The binder, a nanobody, covered a surface where a short loop of the target lay beside helices bearing both nonpolar and polar side chains. The target was a rhodanese-like domain-containing protein from an unclassified Thermopetrobacter, possibly one domain of a longer chain. All structures and binding effects described here were computed, and none was measured.

Target sequence: MLNFFSAPGSTMSARDAHAAAKSGDIILIDIRTPNEWAKTGVPEGAKAISASDPNFLARLNELTGGDQKKKIAVICATGGRSGQVSQALRQYGWENVIDVSEGVMGNMSAPGWARSGLPLAPFNG

Starting nanobody: DVQLQASGGGSVQAGGSLRLSCVASQNLSFFFDVGWYRQVPGSQRERVALIRGGRTSYAGSVEGRFTISRDNAKNSIYLQMNNLKPEDSAVYYCRASLFISYWGQGTQVTVSS

Here is the predicted structure of the unmutated complex.
């Protein structure tokens, strides 16, 4: 099965994502579930929109004014969901999607947002 | 957890049609890969149809005869099967996946010559 693997999309570290969201250079979206947001908080500067939300695309259009050239970064817990979401968004026509692949909780390759000491905001429903 | 319940199978003469339905226990976002698979005893489960990122794809043996669709308002995934052949006889399973896969219990399709 040669060449069945899709080319990797753009990724960004949690630290760079925090800086870029703070400066307004990207729209950072935490795509985890409400239960996960309640347990940890949401990355500071991120919008909380679950990948399981059937209205995700409508909410993304509201945030971006429908401009598919806007820089969007997605973050989940460990990188699995954000990898799938970023690829799907690119296939749907979003030109500048970035995967914060280390996630909030980290994985085998990186510590993630929380263990890097980056700020988390409380989730209030 | 997403629970999937498949229905719509049955017995039909060759050349006939069936419509399979798969109802999810909760809303499925755009990001779920959704599909139909089939299996005959002693064989591996094979992909029949897939929706991924808004794009559809089909196994070559069913292309032009089968149509997958989804209705987000009804949390449902469908497979319209036209011009059925005896070799289409199998248990049909629906699948939904966002990193983790969820499977329906299957529905039997039997096509008589």
């Amino acid at each position: 099965m040669l060449n069945f693997f899709s080319a990797p999309g753009s990724t960004m570290s949690a630290r760079d994502a925090h800086a870029a969201a703070k400066s307004g250079d990207i729209i950072l979206i935490d795509i985890r579930t409400p239960n996960e947001w309640a347990k940890t908080g949401v990355p500071e500067g991120a919008k909380a929109i679950s990948a399981s939300d059937p209205n995700f695309l409508a909410r993304l259009n509201e945030l971006t004014g429908g401009d598919q050239k806007k820089k969007i970064a997605v973050i989940c817990a460990t990188g699995g969901r954000s990898g799938q979401v970023s690829q799907a968004l690119r296939q749907y026509g979003w030109e500048n999607v970035i995967d914060v692949s280390e996630g909030v909780m980290g994985n085998m390759s990186a510590p993630g947002w929380a263990r890097s000491g980056l700020p988390l905001a409380p989730f209030n429903g | 957890d997403v629970q999937l319940q498949a229905s719509g199978g049955g017995s039909v003469q060759a050349g006939g049609s069936l419509r399979l339905s798969c109802v999810a226990s909760q809303n499925l976002s755009f990001f779920f890969d959704v599909g139909w698979y089939r299996q005959v005893p002693g064989s591996q489960r094979e992909r029949v149809a897939l929706i991924r990122g808004g794009r559809t794809s089909y196994a070559g043996s069913v292309e032009g005869r089968f149509t997958i669709s989804r209705d987000n308002a009804k949390n449902s995934i469908y497979l319209q099967m036209n011009n059925l052949k005896p070799e289409d006889s199998a248990v049909y399973y629906c699948r939904a996946s966002l990193f983790i896969s969820y499977w329906g219990q299957g529905t039997q399709v039997t096509v008589s010559s």

Residues are numbered sequentially along each chain, without an antibody numbering scheme. Each round made one change to the parent, the best design up to that point.

## Round 1: F31N

F31N, in CDR1, was predicted to be very harmful. The binder's Phe31 had nestled among the target's Ala51, Phe56, Val85, Ala88 and Leu89, while its backbone hydrogen-bonded to Gln84. With asparagine, no reliable binding pose emerged. A small polar amide was probably a poor substitute for a phenyl ring in this hydrophobic pocket.

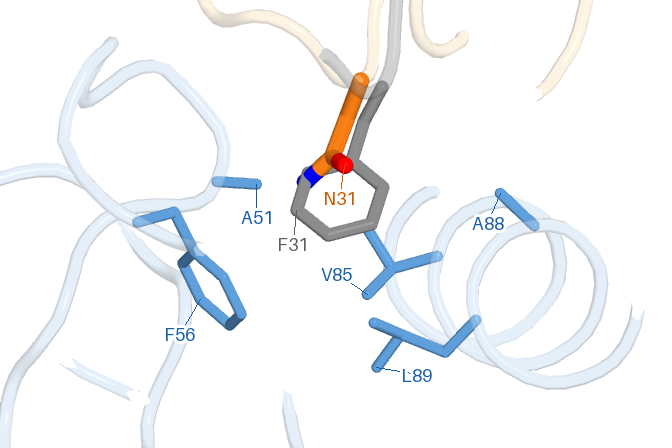
F31N laid onto the parent's pose near Ala51, Phe56, Val85, Ala88 and Leu89, with the old side chain gray, the new one orange and target residues blue. In every panel, a dashed line is a polar contact in that particular model; only those that persist from model to model count as bonds in the text.

## Round 2: N27V

The CDR1 change N27V ranked better and became the new parent. Both the old asparagine and the new valine rested against the target's Pro54. Since the partner stayed the same, the gain may have come from a compact nonpolar side chain being a better match for the proline ring.

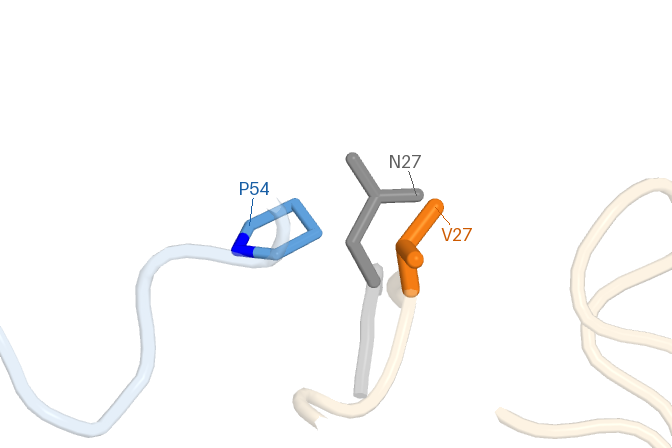
N27V beside the target's Pro54.

## Round 3: G54K

In CDR2, G54K ranked far worse and was dropped. The binder's Gly54 had made no lasting contact, whereas lysine lay against the target's Tyr92. That added contact did not explain the loss, though the loop may have needed a backbone shape that glycine adopts more easily.

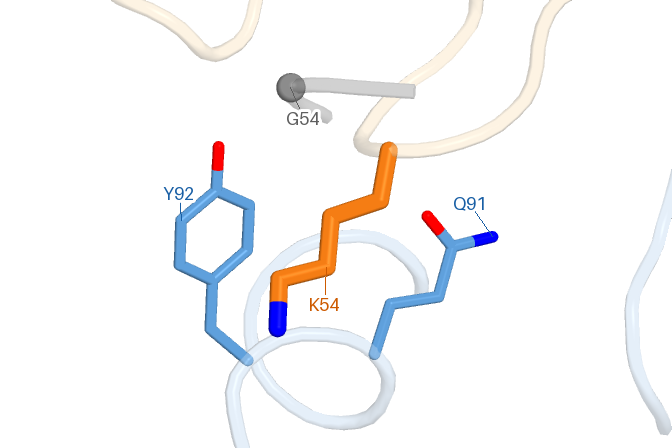
G54K with the target's Gln91 and Tyr92.

## Round 4: V27Y

V27Y was predicted to diminish binding sharply. Valine had sat against the target's Pro54, but the tyrosine variant could not be placed with confidence. The site seemed to have room for asparagine or valine and too little for a large aromatic ring, so Val27 stayed.

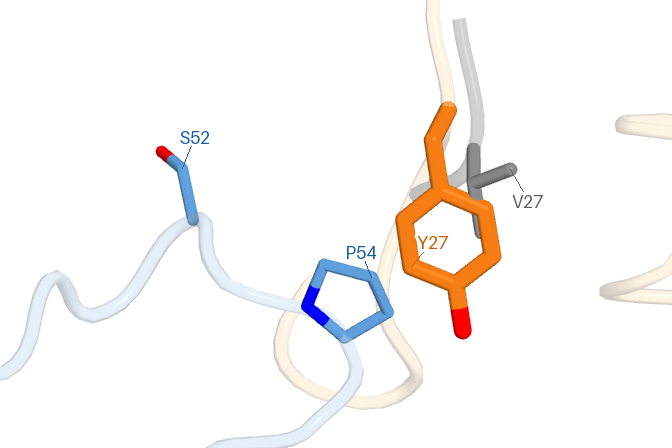
V27Y laid onto the parent's pose near the target's Ser52 and Pro54.

## Round 5: L98R

Changing CDR3 with L98R was predicted to be very harmful. The binder's Leu98 had packed against the target's Ala51 and Gln84, and arginine left no dependable pose. A long, positively charged side chain may have been hard to accommodate so near the target's own Arg81.

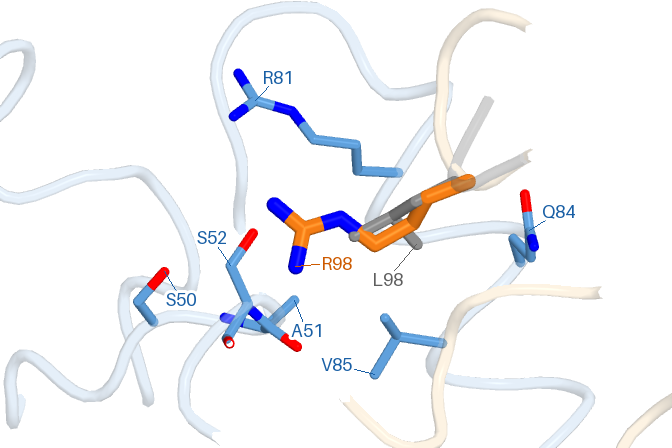
L98R laid onto the parent's pose near the target's Ala51, Arg81, Gln84 and Val85.

## Round 6: F31W

F31W ranked far below the parent. Phenylalanine had occupied the pocket lined by the target's Ala51, Phe56, Val85, Ala88 and Leu89, while tryptophan gave no convincing complex. Taken with the asparagine result, this suggested that the pocket demanded a particular size and shape as well as hydrophobic character.

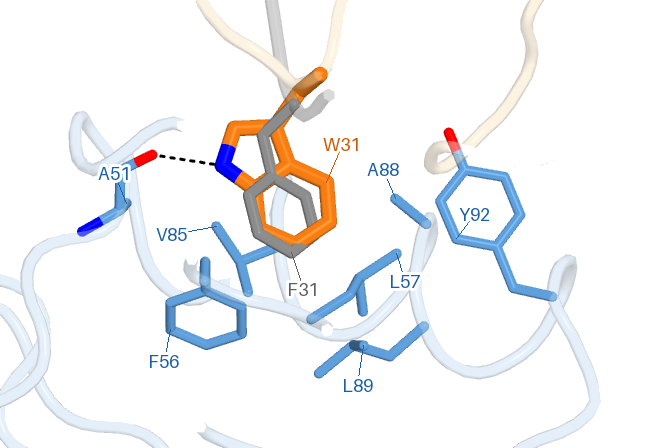
F31W among the target's Ala51, Phe56, Leu57, Val85, Ala88, Leu89 and Tyr92.

## Round 7: F32Y

The CDR1 change F32Y was predicted to be harmless, with no clear benefit, and the parent stood. Either ring only grazed the target's Ser52. The added hydroxyl apparently had little to gain or disturb at the edge of the interface.

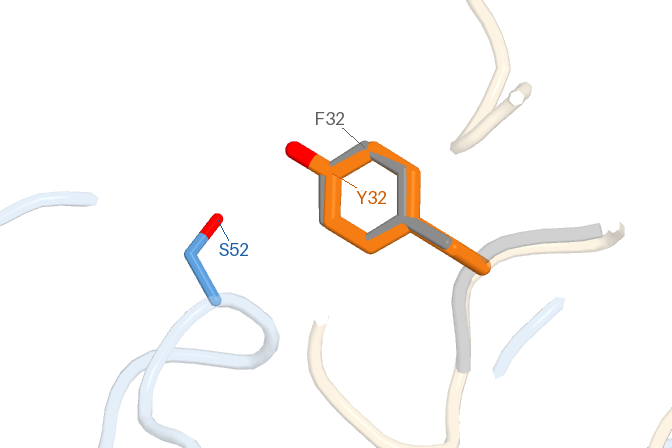
F32Y beside the target's Ser52.

## Round 8: F99A

F99A, in CDR3, was predicted to boost binding and was carried forward. Like phenylalanine, alanine packed against the target's Gly80 and Arg81 and made a backbone hydrogen bond to Gln84, so the ring was unnecessary for those contacts. The binder's neighbouring Leu98 also regained a contact with Arg81 seen in the starting design. Removing bulk may have let the loop settle more closely against the helix.

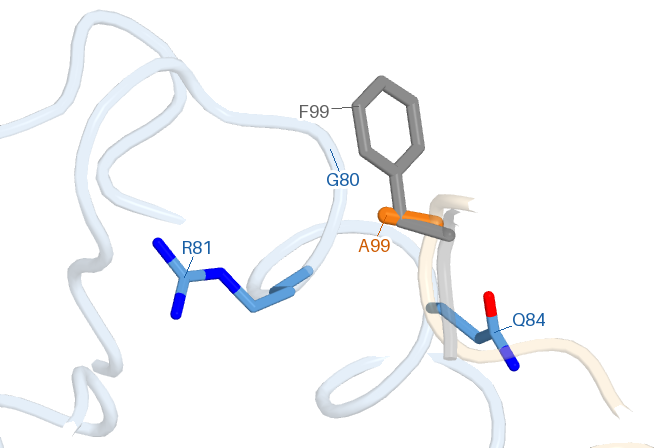
F99A with the target's Gly80, Arg81 and Gln84.

## Round 9: L98P

With L98P, the design ranked far worse. Leucine had touched the target's Ala51, Arg81 and Gln84, but the proline variant had no trustworthy pose. Proline lacks leucine's reach and also constrains the backbone, which could have disturbed the hydrogen bonds from the binder's flanking Ser97 and Ala99 to Gln84.

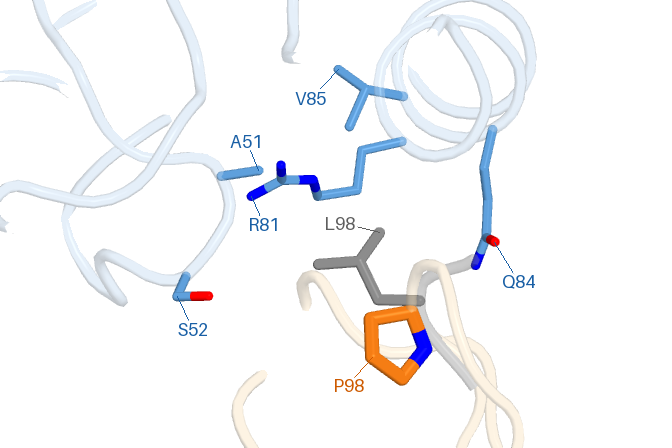
L98P laid onto the parent's pose near the target's Ala51, Arg81, Gln84 and Val85.

## Round 10: R55H

R55H, in CDR2, ranked about level with the parent and was not adopted. The binder's Arg55 had lain against the target's Gln91 and hydrogen-bonded to its backbone, whereas histidine only brushed that residue. Losing the bond at no evident cost suggested that it contributed little.

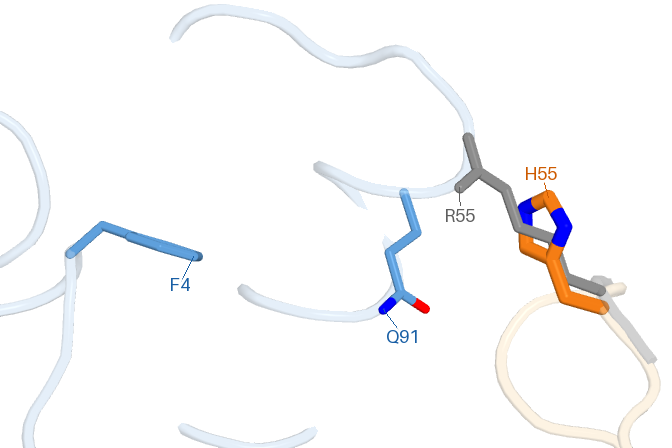
R55H with the target's Phe4 and Gln91.

## Round 11: L98A

L98A was predicted to diminish binding greatly. Leucine's packing against the target's Ala51, Arg81 and Gln84 gave way to an uncertain pose. Alanine brings neither charge nor proline's backbone constraint, so the result pointed to a need for leucine's nonpolar bulk itself.

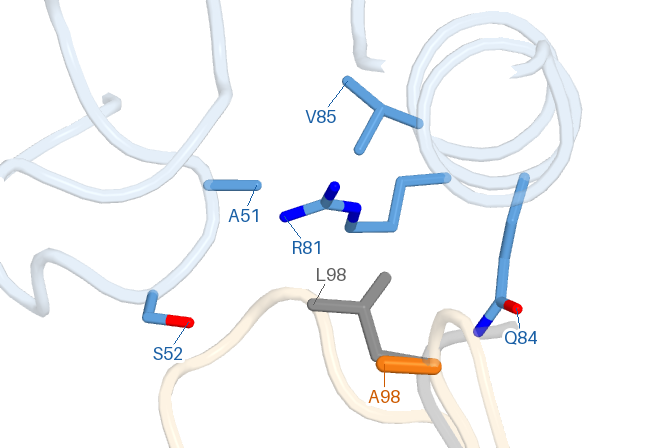
L98A laid onto the parent's pose near the target's Ala51, Arg81, Gln84 and Val85.

## Round 12: S29P

The predicted effect of S29P, in CDR1, was very harmful. The binder's Ser29 had hydrogen-bonded to the backbone of the target's Ala51 and packed against its Ser52. Proline yielded no reliable pose. It has neither a hydroxyl nor a backbone NH to donate a hydrogen bond, and it may also have bent the loop leading to the binder's Phe31.

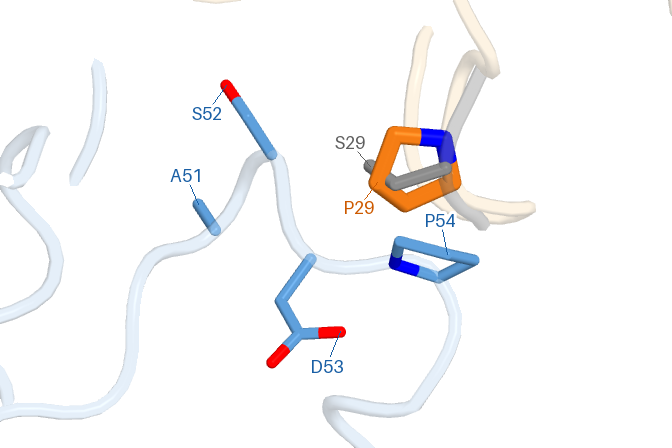
S29P beside the target's Ala51, Ser52, Asp53 and Pro54.

## Round 13: S97H

In CDR3, S97H was predicted to be harmless but no improvement, so serine stayed. Both residues hydrogen-bonded to the target's Gln84 through their own backbone, which probably explained why the side chain mattered little.

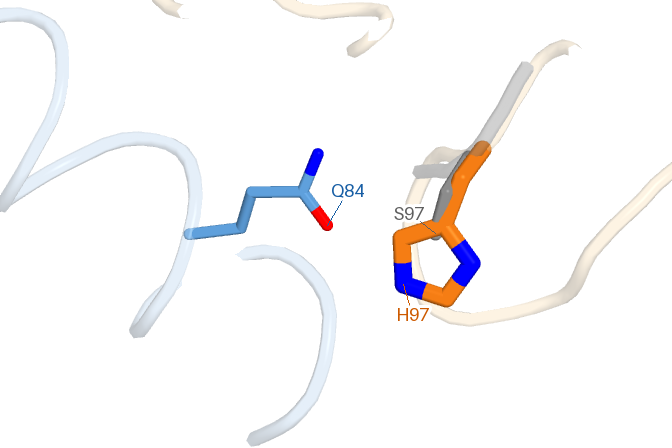
S97H beside the target's Gln84.

## Round 14: L98Y

L98Y ranked worse than the parent. Tyrosine kept leucine's contacts with the target's Ala51 and Arg81 but packed against Val85 instead of Gln84, and the binder's Ala99 lost touch with the target's Gly80. The ring seemed to supply enough nonpolar surface to hold a pose, while its size may have displaced the loop.

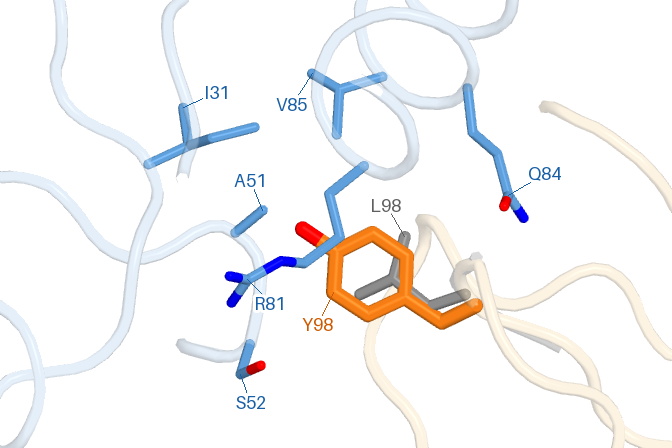
L98Y with the target's Ile31, Ala51, Arg81, Gln84 and Val85.

## Round 15: L98K

For L98K, the prediction was sharply diminished binding. Where leucine had fitted against the target's Ala51, Arg81 and Gln84, lysine produced no credible pose. As with arginine, a flexible, positively charged chain was probably a poor replacement for a branched hydrocarbon beside Arg81.

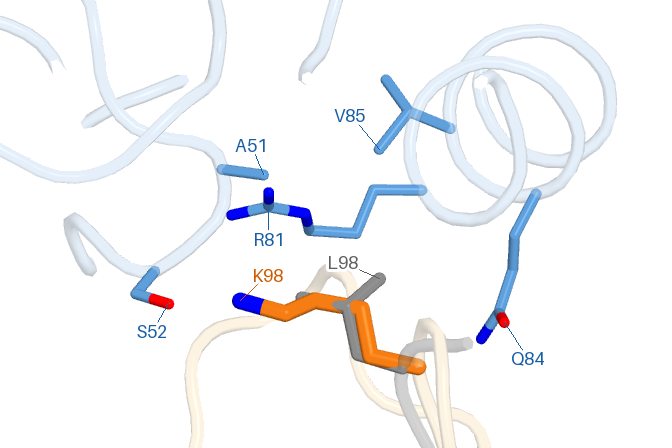
L98K laid onto the parent's pose near the target's Ala51, Arg81, Gln84 and Val85.

## Round 16: R52S

The CDR2 change R52S was predicted to be helpful, and the variant became the parent. The binder's Arg52 had made only glancing contact with the target's Gln91, whereas the new serine hydrogen-bonded to it through the binder's backbone. Shedding a long side chain may have allowed the loop to approach more closely.

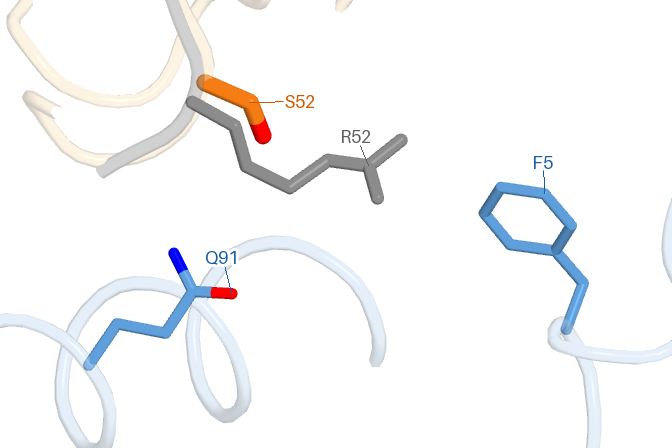
R52S with the target's Phe5 and Gln91.

## Round 17: F31S

F31S ranked far worse and was discarded. Phenylalanine's packing against the target's Ala51, Phe56, Val85, Ala88 and Leu89 gave way to a complex that could not be modelled confidently. Small, polar serine presumably left the pocket unfilled. With asparagine and tryptophan also heavily penalized, the phenyl ring appeared to be a close fit.

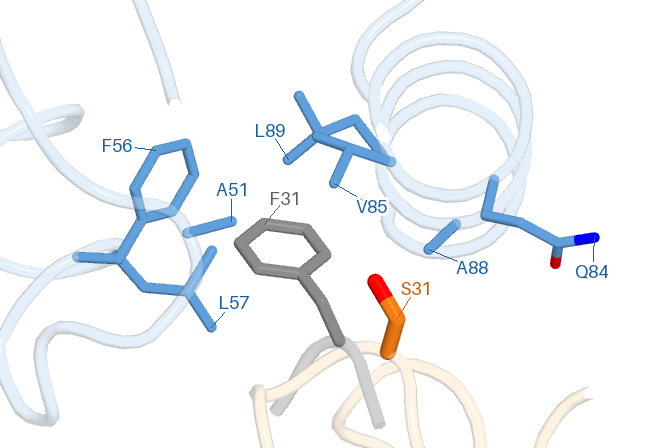
F31S among the target's Ala51, Phe56, Val85, Ala88 and Leu89.

## What the predictions favored

The best design carried N27V, R52S and F99A. It ranked far better than the starting nanobody, and its interface was predicted with confidence.

Best design: DVQLQASGGGSVQAGGSLRLSCVASQVLSFFFDVGWYRQVPGSQRERVALISGGRTSYAGSVEGRFTISRDNAKNSIYLQMNNLKPEDSAVYYCRASLAISYWGQGTQVTVSS

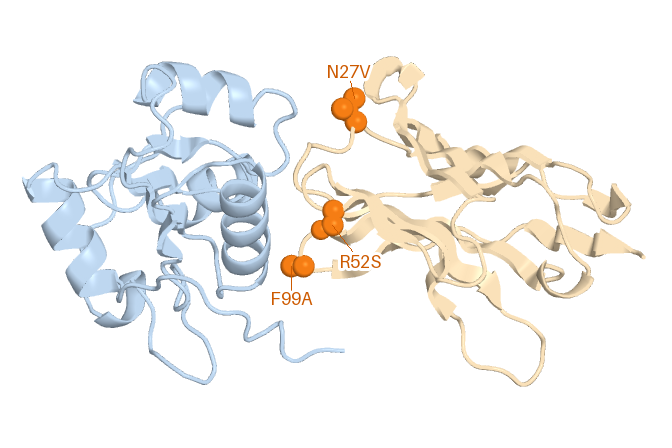
The final complex, with the target pale blue, the binder pale orange and the side chains that differ from the start as orange spheres.

The predictions favored a binder anchored by Phe31, in the target's hydrophobic pocket around Phe56, Val85 and Leu89, and by Leu98, against the target's Ala51, Arg81 and Gln84. Every replacement tried at either position ranked worse. The binder's Phe30 added packing against the target's Leu57 and Tyr92, but was never varied.

Around these anchors, compact side chains were preferred: valine at binder position 27 against the target's Pro54, serine at 29 bonding to Ala51, serine at 52 near Gln91, and alanine at 99 against Gly80 and Arg81. The target's Gln84 was held by backbone hydrogen bonds from binder positions 31, 97 and 99. Binder positions 32, 55 and 97 each tolerated the one alternative tried.

The changes to avoid in the binder were a polar or oversized residue at 31; a positive charge, a short side chain or an aromatic ring at 98; a bulky ring at 27; proline at 29 or 98; and lysine in place of Gly54.